A tryptophan marked one end of the binding site on RecX, a bacterial regulatory protein. The rest of this mostly helical surface mixed hydrophobic side chains with lysines and arginines. No binding experiment was performed, and all structures and outcomes here came from a model's predictions.

Target sequence: MSAQLTDEEALNRVASYCSAAEHCRAEVNEKLQRWGIAYETIARILERLETEKYIDDERYCRAFVNDKFRFAKWGKMKIAQGLYMKKIPSDVAWRHLNEIDEEEYLSILRDLLASKRKSIHAKDDYELNGKLMRFAVSRGFELKDIRRCIEIPEEEEQFS

Starting minibinder: MSELTKEEIKEMEAIIAELLKKLKKYFKKDIRNFEPKEQISLAKYMKRNADDDELLETIEALLVILFYYIYQEEEERRRRRRRRRRRR

Predicted starting complex, target first:
């Protein structure tokens, strides 16, 4: 695309972009920068898009959390990482992440671990649990939740 | 996000050490000496170039943990700024 778009042409094009799928402010900002739009014009366009509700980082965050948790099966840390990269404030991100039902969250983790267990080759339970732990961390789950789901007792119980 | 216990911190540090050891061995580069944001950039590069599922899993775990450290650092900076501005 040429770097010579008028402000009105850029606005119309980015509004179409926002209408086709949910985008956050940071994504639209990056798109406008790649089109070569001047900084001051980007600021005006973003403000207008927010005022007219073409973009809304709260709405984006809610959709992102739901999509990644339910369909991608990501744990909260990986979802938070994605939102951080999209410049979503951490208080906004965690407000939505903390709304995830705990039992549903652990159920998804258990299902993932059960499926992964079938493909792991380990010589003993120690190696198996280590591989399961690393897998679940890679999916964004927290150590406290992982330990509950692979039935590793809390630290003090491991010595009994 | 809840605070980690002392034991959880130790376990996380052990996982980090193992992951960094694997990455150093694979890429012949020790990323422990880089700042967390630089480590993320390098890990993303390694992810694009990895062709092994176990290595990809290792890189993904590292990225999640590195984000955790960045998040903790940013929360501490916010708390320091609030204390310094306490008279608002």
């Amino acid at each position: 695309m040429s770097a010579q778009l008028t402000d009105e042409e850029a606005l119309n094009r980015v509004a179409s972009y926002c209408s086709a799928a949910e985008h956050c402010r940071a994504e639209v900002n990056e798109k406008l920068q790649r089109w070569g739009i001047a900084y001051e014009t980007i600021a005006r366009i973003l403000e207008r898009l927010e005022t007219e509700k073409y973009i809304d980082d709260e709405r984006y965050c809610r959709a992102f959390v739901n999509d990644k948790f339910r369909f991608a099966k990501w744990g909260k840390m990986k979802i938070a990482q994605g939102l951080y990269m999209k410049k979503i404030p951490s208080d906004v991100a965690w407000r939505h992440l903390n709304e995830i039902d705990e039992e549903e969250y652990l159920s998804i983790l258990r299902d993932l671990l059960a499926s992964k267990r079938k493909s792991i080759h380990a010589k003993d339970d120690y190696e198996l649990n280590g591989k399961l732990m690393r897998f679940a961390v890679s999916r964004g789950f927290e150590l406290k939740d992982i330990r509950r789901c692979i039935e590793i007792p809390e630290e003090e119980e491991q010595f009994s | 996000m809840s605070e980690l216990t002392k034991e959880e911190i130790k376990e996380m540090e052990a996982i980090i050490a193992e992951l960094l050891k694997k990455l150093k061995k694979y890429f012949k580069k020790d990323i422990r000496n880089f700042e967390p944001k630089e480590q993320i950039s390098l890990a993303k590069y390694m992810k694009r170039n990895a062709d092994d599922d176990e290595l990809l899993e290792t890189i993904e775990a590292l990225l999640v943990i590195l984000f955790y450290y960045i998040y903790q650092e940013e929360e501490e900076r916010r708390r320091r700024r609030r204390r310094r501005r306490r008279r608002r």

The 88-residue binder laid its third helix across the site, from around the target's F135 to Y84 and W94, while its first helix met the target's R134, L143 and R147. Each step mutated the best binder so far, the parent sequence, and was judged against it.

The first step, V64M, replaced a third-helix valine that rested on RecX K78 and G140. Predicted affinity rose, and the mutation was kept. Methionine held both contacts and added the target's Q81, V137 and S138, probably because its longer, flexible chain filled space that valine could not.

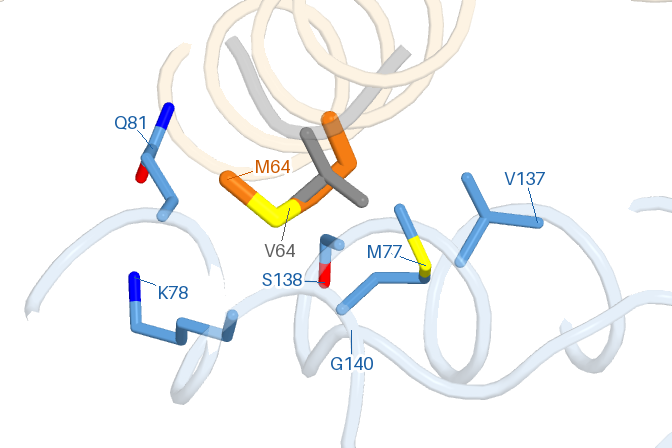
V64M among RecX K78, Q81, V137, S138 and G140, with the old side chain gray, the new one orange and target residues blue. Dashes in these pictures mark polar contacts in a single prediction; the description keeps to bonds found in a majority of the models.

Next door, L63Y enlarged a leucine that only grazed the target's Q81. Predicted affinity fell. The ring gained no contact, and the binder's distant M1 left RecX W94, but the cause of the drop was unclear.

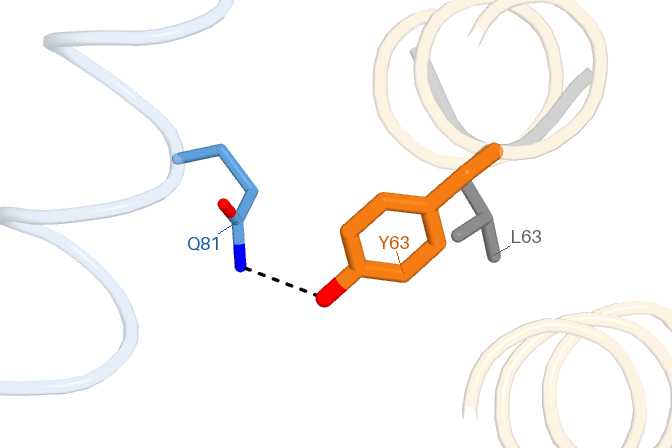
L63Y beside RecX Q81.

L63A was then paired with E60R, which replaced a third-helix glutamate that formed a salt bridge with RecX K78 and lay against S138. The pair lowered predicted affinity. Alanine still brushed Q81, while arginine kept S138 but lost the bridge. Charge reversal may have contributed, though the two effects could not be separated.

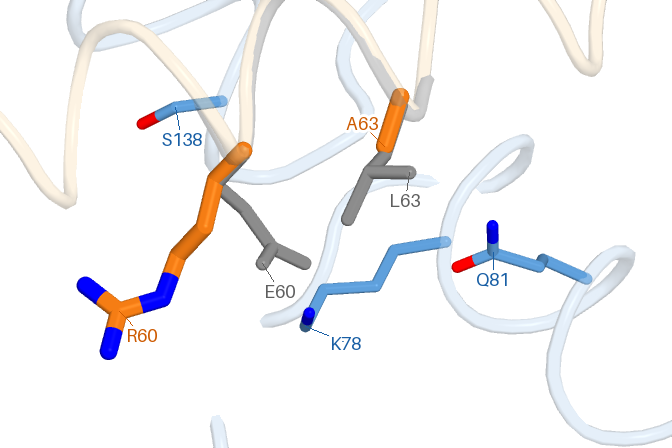
E60R and L63A with RecX K78, Q81 and S138.

E60H changed the same glutamate alone, and predicted affinity dropped. Histidine touched the target's S138 without bridging to K78, and the binder's E57 lost its bridge to RecX R134. Glutamate's combination of charge and reach seemed to suit this spot.

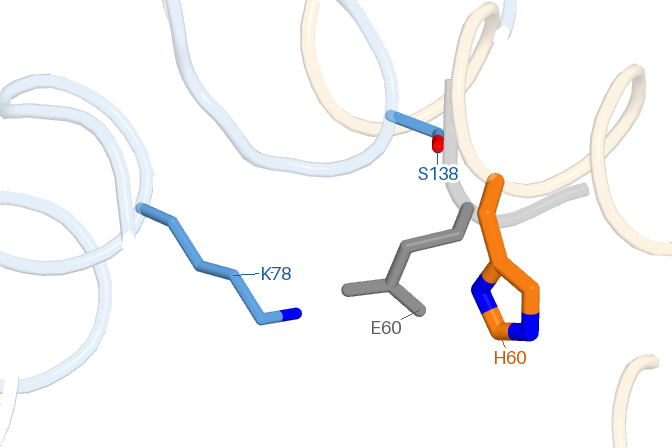
E60H near RecX K78 and S138.

Another step combined I31P, in a loop with no lasting target contact, and Y68K, at a third-helix tyrosine lying on RecX M77. Predicted affinity held about level, so neither was retained. Proline stayed off the interface, while lysine kept M77 and paired with the target's E142. The new bridge may merely have offset the lost ring.

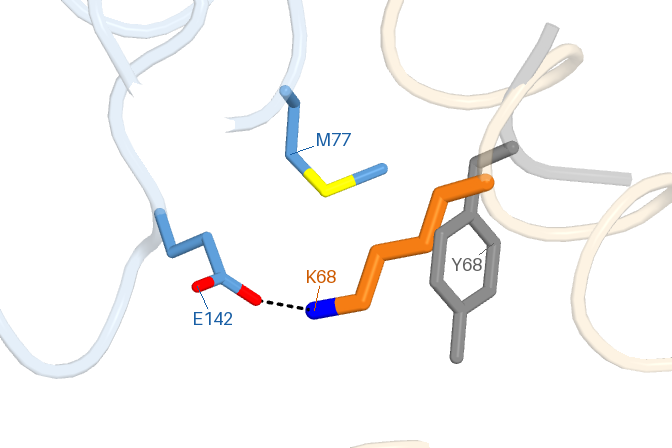
Y68K with RecX M77 and E142.

K44F altered a second-helix lysine that skimmed RecX M85, and its companion A61S altered a third-helix alanine set against RecX V137 and S138. Together they reduced predicted affinity. Phenylalanine found no stable partner. Serine hydrogen-bonded to the backbone of the target's R134 but left V137, and the binder's L19, E54 and E57 all lost contact with R134. That disruption may have outweighed the new bond, though neither mutation was tested alone.

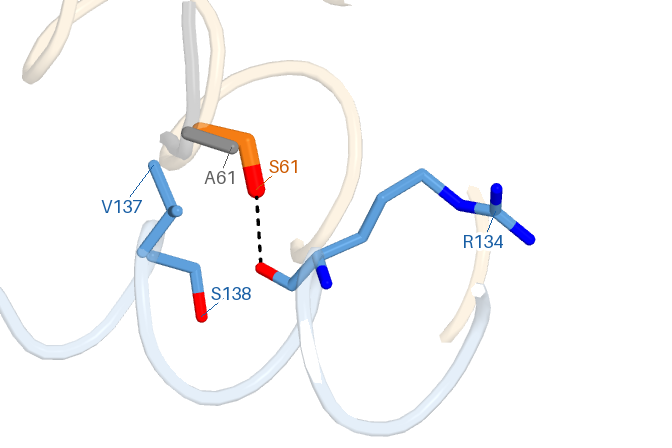
A61S with RecX R134, V137 and S138.

K24E, at a first-helix position off the interface, came with T58D, at a third-helix threonine just reaching RecX R134. Predicted affinity went up, and both entered the parent sequence. E24 made no steady contact. D58 took over the R134 salt bridge from the binder's E54 and E57, and E54 paired with the target's K131 instead. Better charge pairing was a plausible cause, but K24E also made the binder more negative toward a basic site and may have shared the credit.

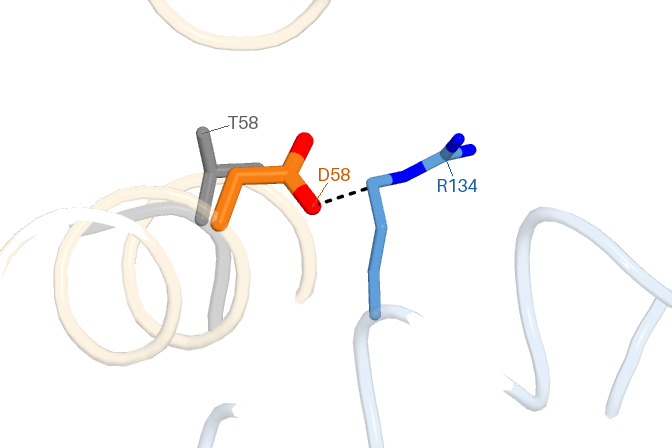
T58D beside RecX R134.

Farther along the third helix, Y71R replaced a tyrosine that contacted RecX Y84, S90 and W94 and hydrogen-bonded to W94. Predicted affinity declined. Arginine made only a hydrogen bond to S90, while the binder's E75 and R78 lost theirs to that serine. The target's two aromatic residues apparently preferred a ring as their neighbor.

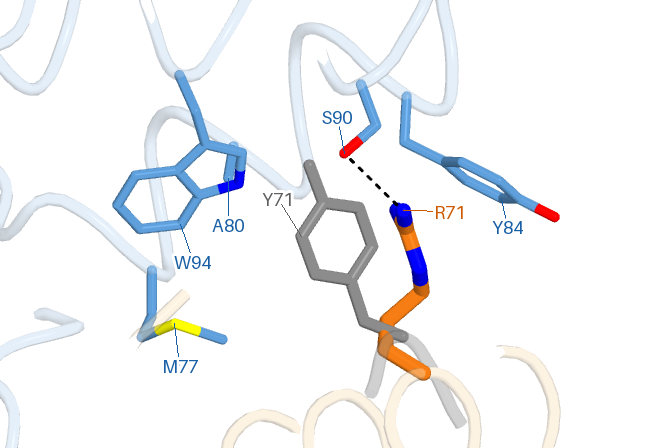
Y71R among RecX M77, A80, Y84, S90 and W94.

On the first helix, I15F replaced an isoleucine in faint contact with RecX M133, R134 and L143. Predicted affinity rose sharply, and the mutation was carried forward. Phenylalanine settled against all three and the target's V137. It probably filled an underused hydrophobic patch, enough to outweigh the loss of the binder's M12 contact with RecX L143 and its E18 and L19 contacts with R134.

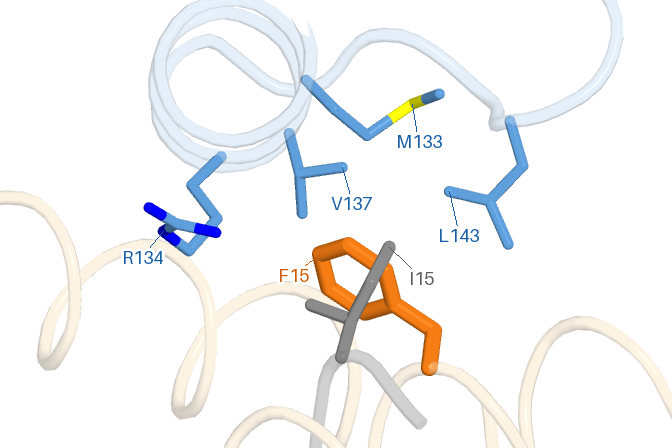
I15F with RecX M133, R134, V137 and L143.

Y71R returned alongside E11L, which removed a first-helix glutamate salt-bridged to RecX R147. This time predicted affinity fell steeply. The binder shifted, with leucine only skimming the target's M133 and L143, and arginine lying on M77 instead of Y84 and W94. Losing anchors on both helices probably explained the size of the fall.

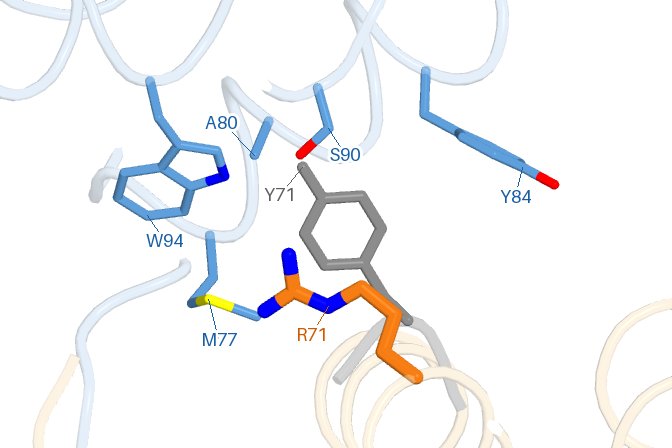
Y71R among RecX M77, A80, Y84, S90 and W94.

A61L enlarged the alanine facing RecX R134, V137 and S138, while Y71I replaced the tyrosine between RecX Y84 and W94. A large fall in predicted affinity followed. Leucine reached no new partner, the binder's F15 lost the target's V137, and isoleucine kept only Y84. Crowding at 61, the missing ring at 71, or both could have been responsible.

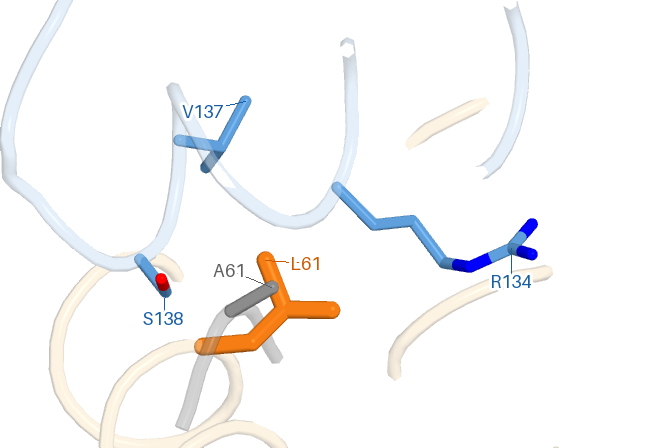
A61L with RecX R134, V137 and S138.

E11V changed only the glutamate paired with RecX R147. Predicted affinity dropped heavily. Valine made just glancing contact with the target's M133, L143 and R147, and salt bridges gained by the binder's E18 and E60 did not compensate. This single mutation pointed to the R147 bridge as a major anchor.

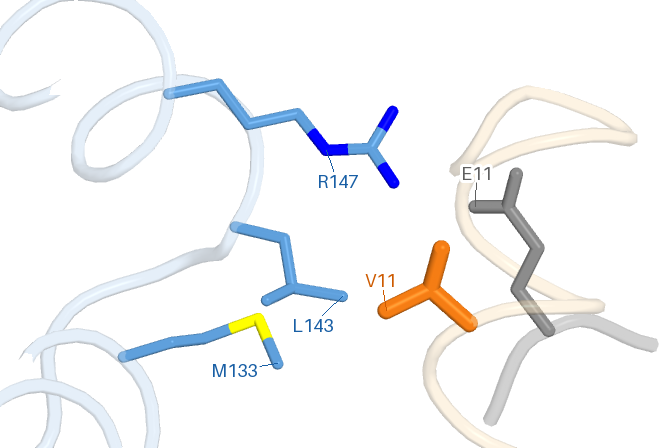
E11V with RecX M133, L143 and R147, the old binder overlaid on the new pose.

That glutamate was also replaced in E11F, together with E74W at a third-helix residue that grazed RecX Y84. Predicted affinity fell a long way. Phenylalanine lay on the target's M133 and tryptophan on Y84, P89 and S90, but the R147 bridge vanished, as did the one between binder D58 and RecX R134. Added hydrophobic contact seemingly could not replace those pairs, although the effect of E74W alone remained unknown.

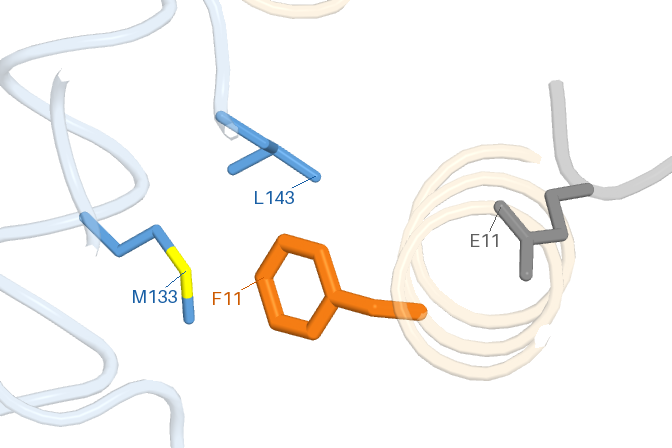
E11F with RecX M133 and L143, the old binder overlaid on the new pose.

F67L shrank a third-helix ring that covered RecX A80, Q81 and Y84. Predicted affinity decreased. Leucine retained only Q81, suggesting that the ring's breadth was needed to span this surface.

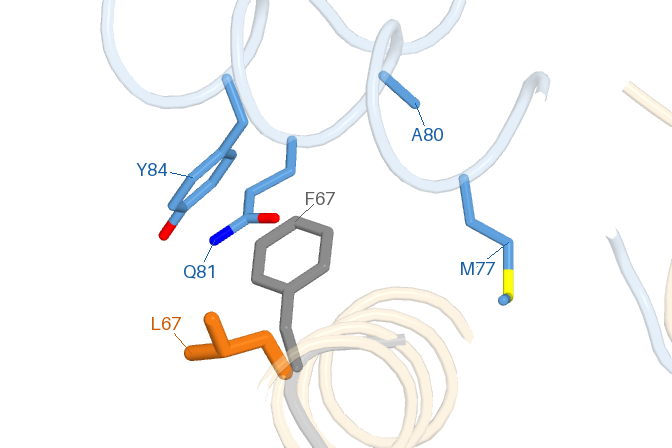
F67L with RecX M77, A80, Q81 and Y84.

M64P replaced the methionine that by then touched RecX M77, K78, Q81, V137 and G140. Predicted affinity plunged, and the model could not place the binder reliably. Proline lacks both methionine's reach and a backbone amide hydrogen, so it probably disturbed the helix as well as the packing.

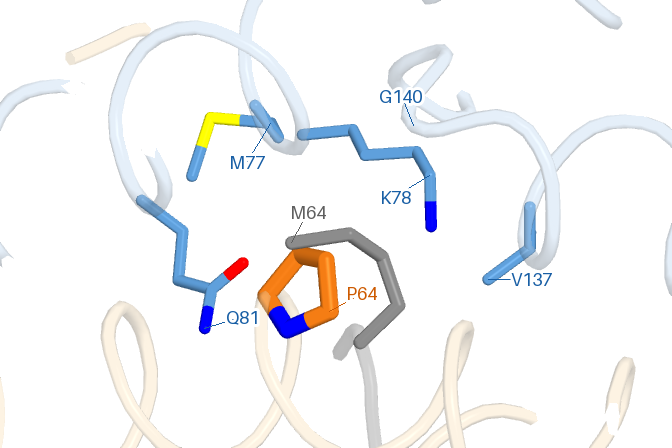
M64P with RecX M77, K78, Q81, V137 and G140.

K22F replaced a first-helix lysine that lay against RecX R134 despite their shared positive charge. Predicted affinity was essentially unchanged, and the parent sequence stood. Phenylalanine also rested on R134, suggesting that the repulsion had cost little.

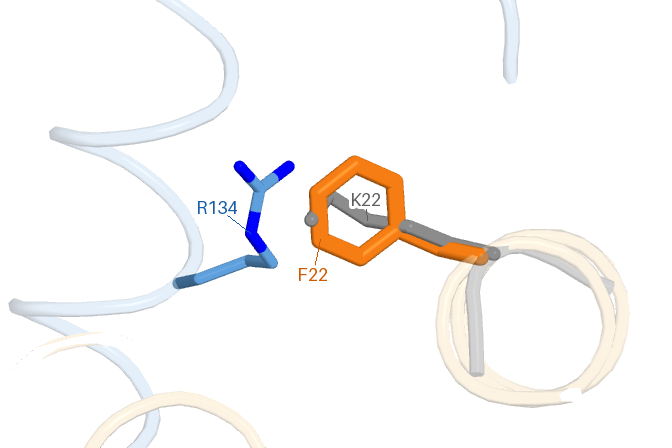
K22F beside RecX R134.

E60D shortened a glutamate that in this parent sequence only brushed RecX S138. Predicted affinity fell. Aspartate sat more closely on S138, but the binder's M64 lost the target's Q81 and G140. Negative charge alone was evidently insufficient, and aspartate's shorter reach or weaker helix preference may have unsettled nearby packing.

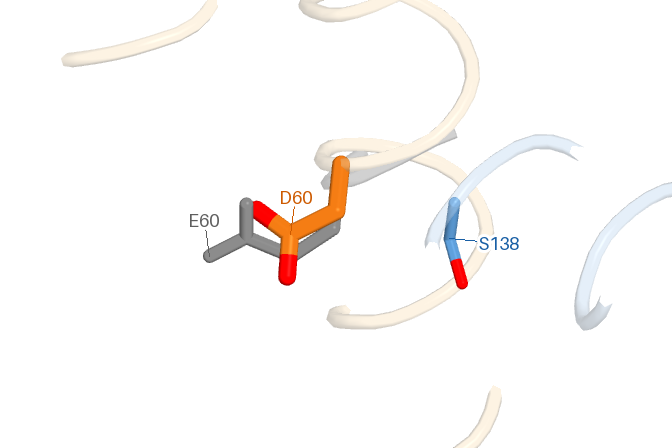
E60D beside RecX S138.

The best design carried I15F, K24E, T58D and V64M. Its predicted affinity was far above the starting binder's, and its interface was modelled with confidence.

Final sequence: MSELTKEEIKEMEAFIAELLKKLEKYFKKDIRNFEPKEQISLAKYMKRNADDDELLEDIEALLMILFYYIYQEEEERRRRRRRRRRRR

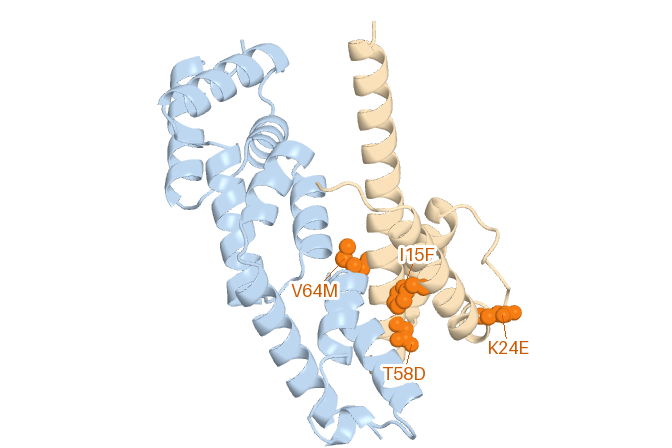
The final complex, with RecX pale blue, the binder pale orange and side chains that differ from the start as orange spheres.

For this target, the predictions favored large nonpolar side chains at four binder positions: phenylalanine at 15 on RecX M133, R134, V137 and L143; methionine at 64 between RecX M77 and V137; phenylalanine at 67 on RecX A80, Q81 and Y84; and tyrosine at 71 against RecX Y84 and W94. Around these they favored acids, above all glutamate at 11 for the target's R147. Glutamate remained the best residue tried at 60, while aspartate at 58 facing RecX R134 and alanine at 61 were supported only by paired mutations.

The predictions argued against hydrophobic replacements at 11, proline at 64, tyrosine at 63 and giving up the rings at 67 or 71. Added bulk paid off where it filled a loosely occupied patch, but not where it came at the expense of the salt bridge to RecX R147.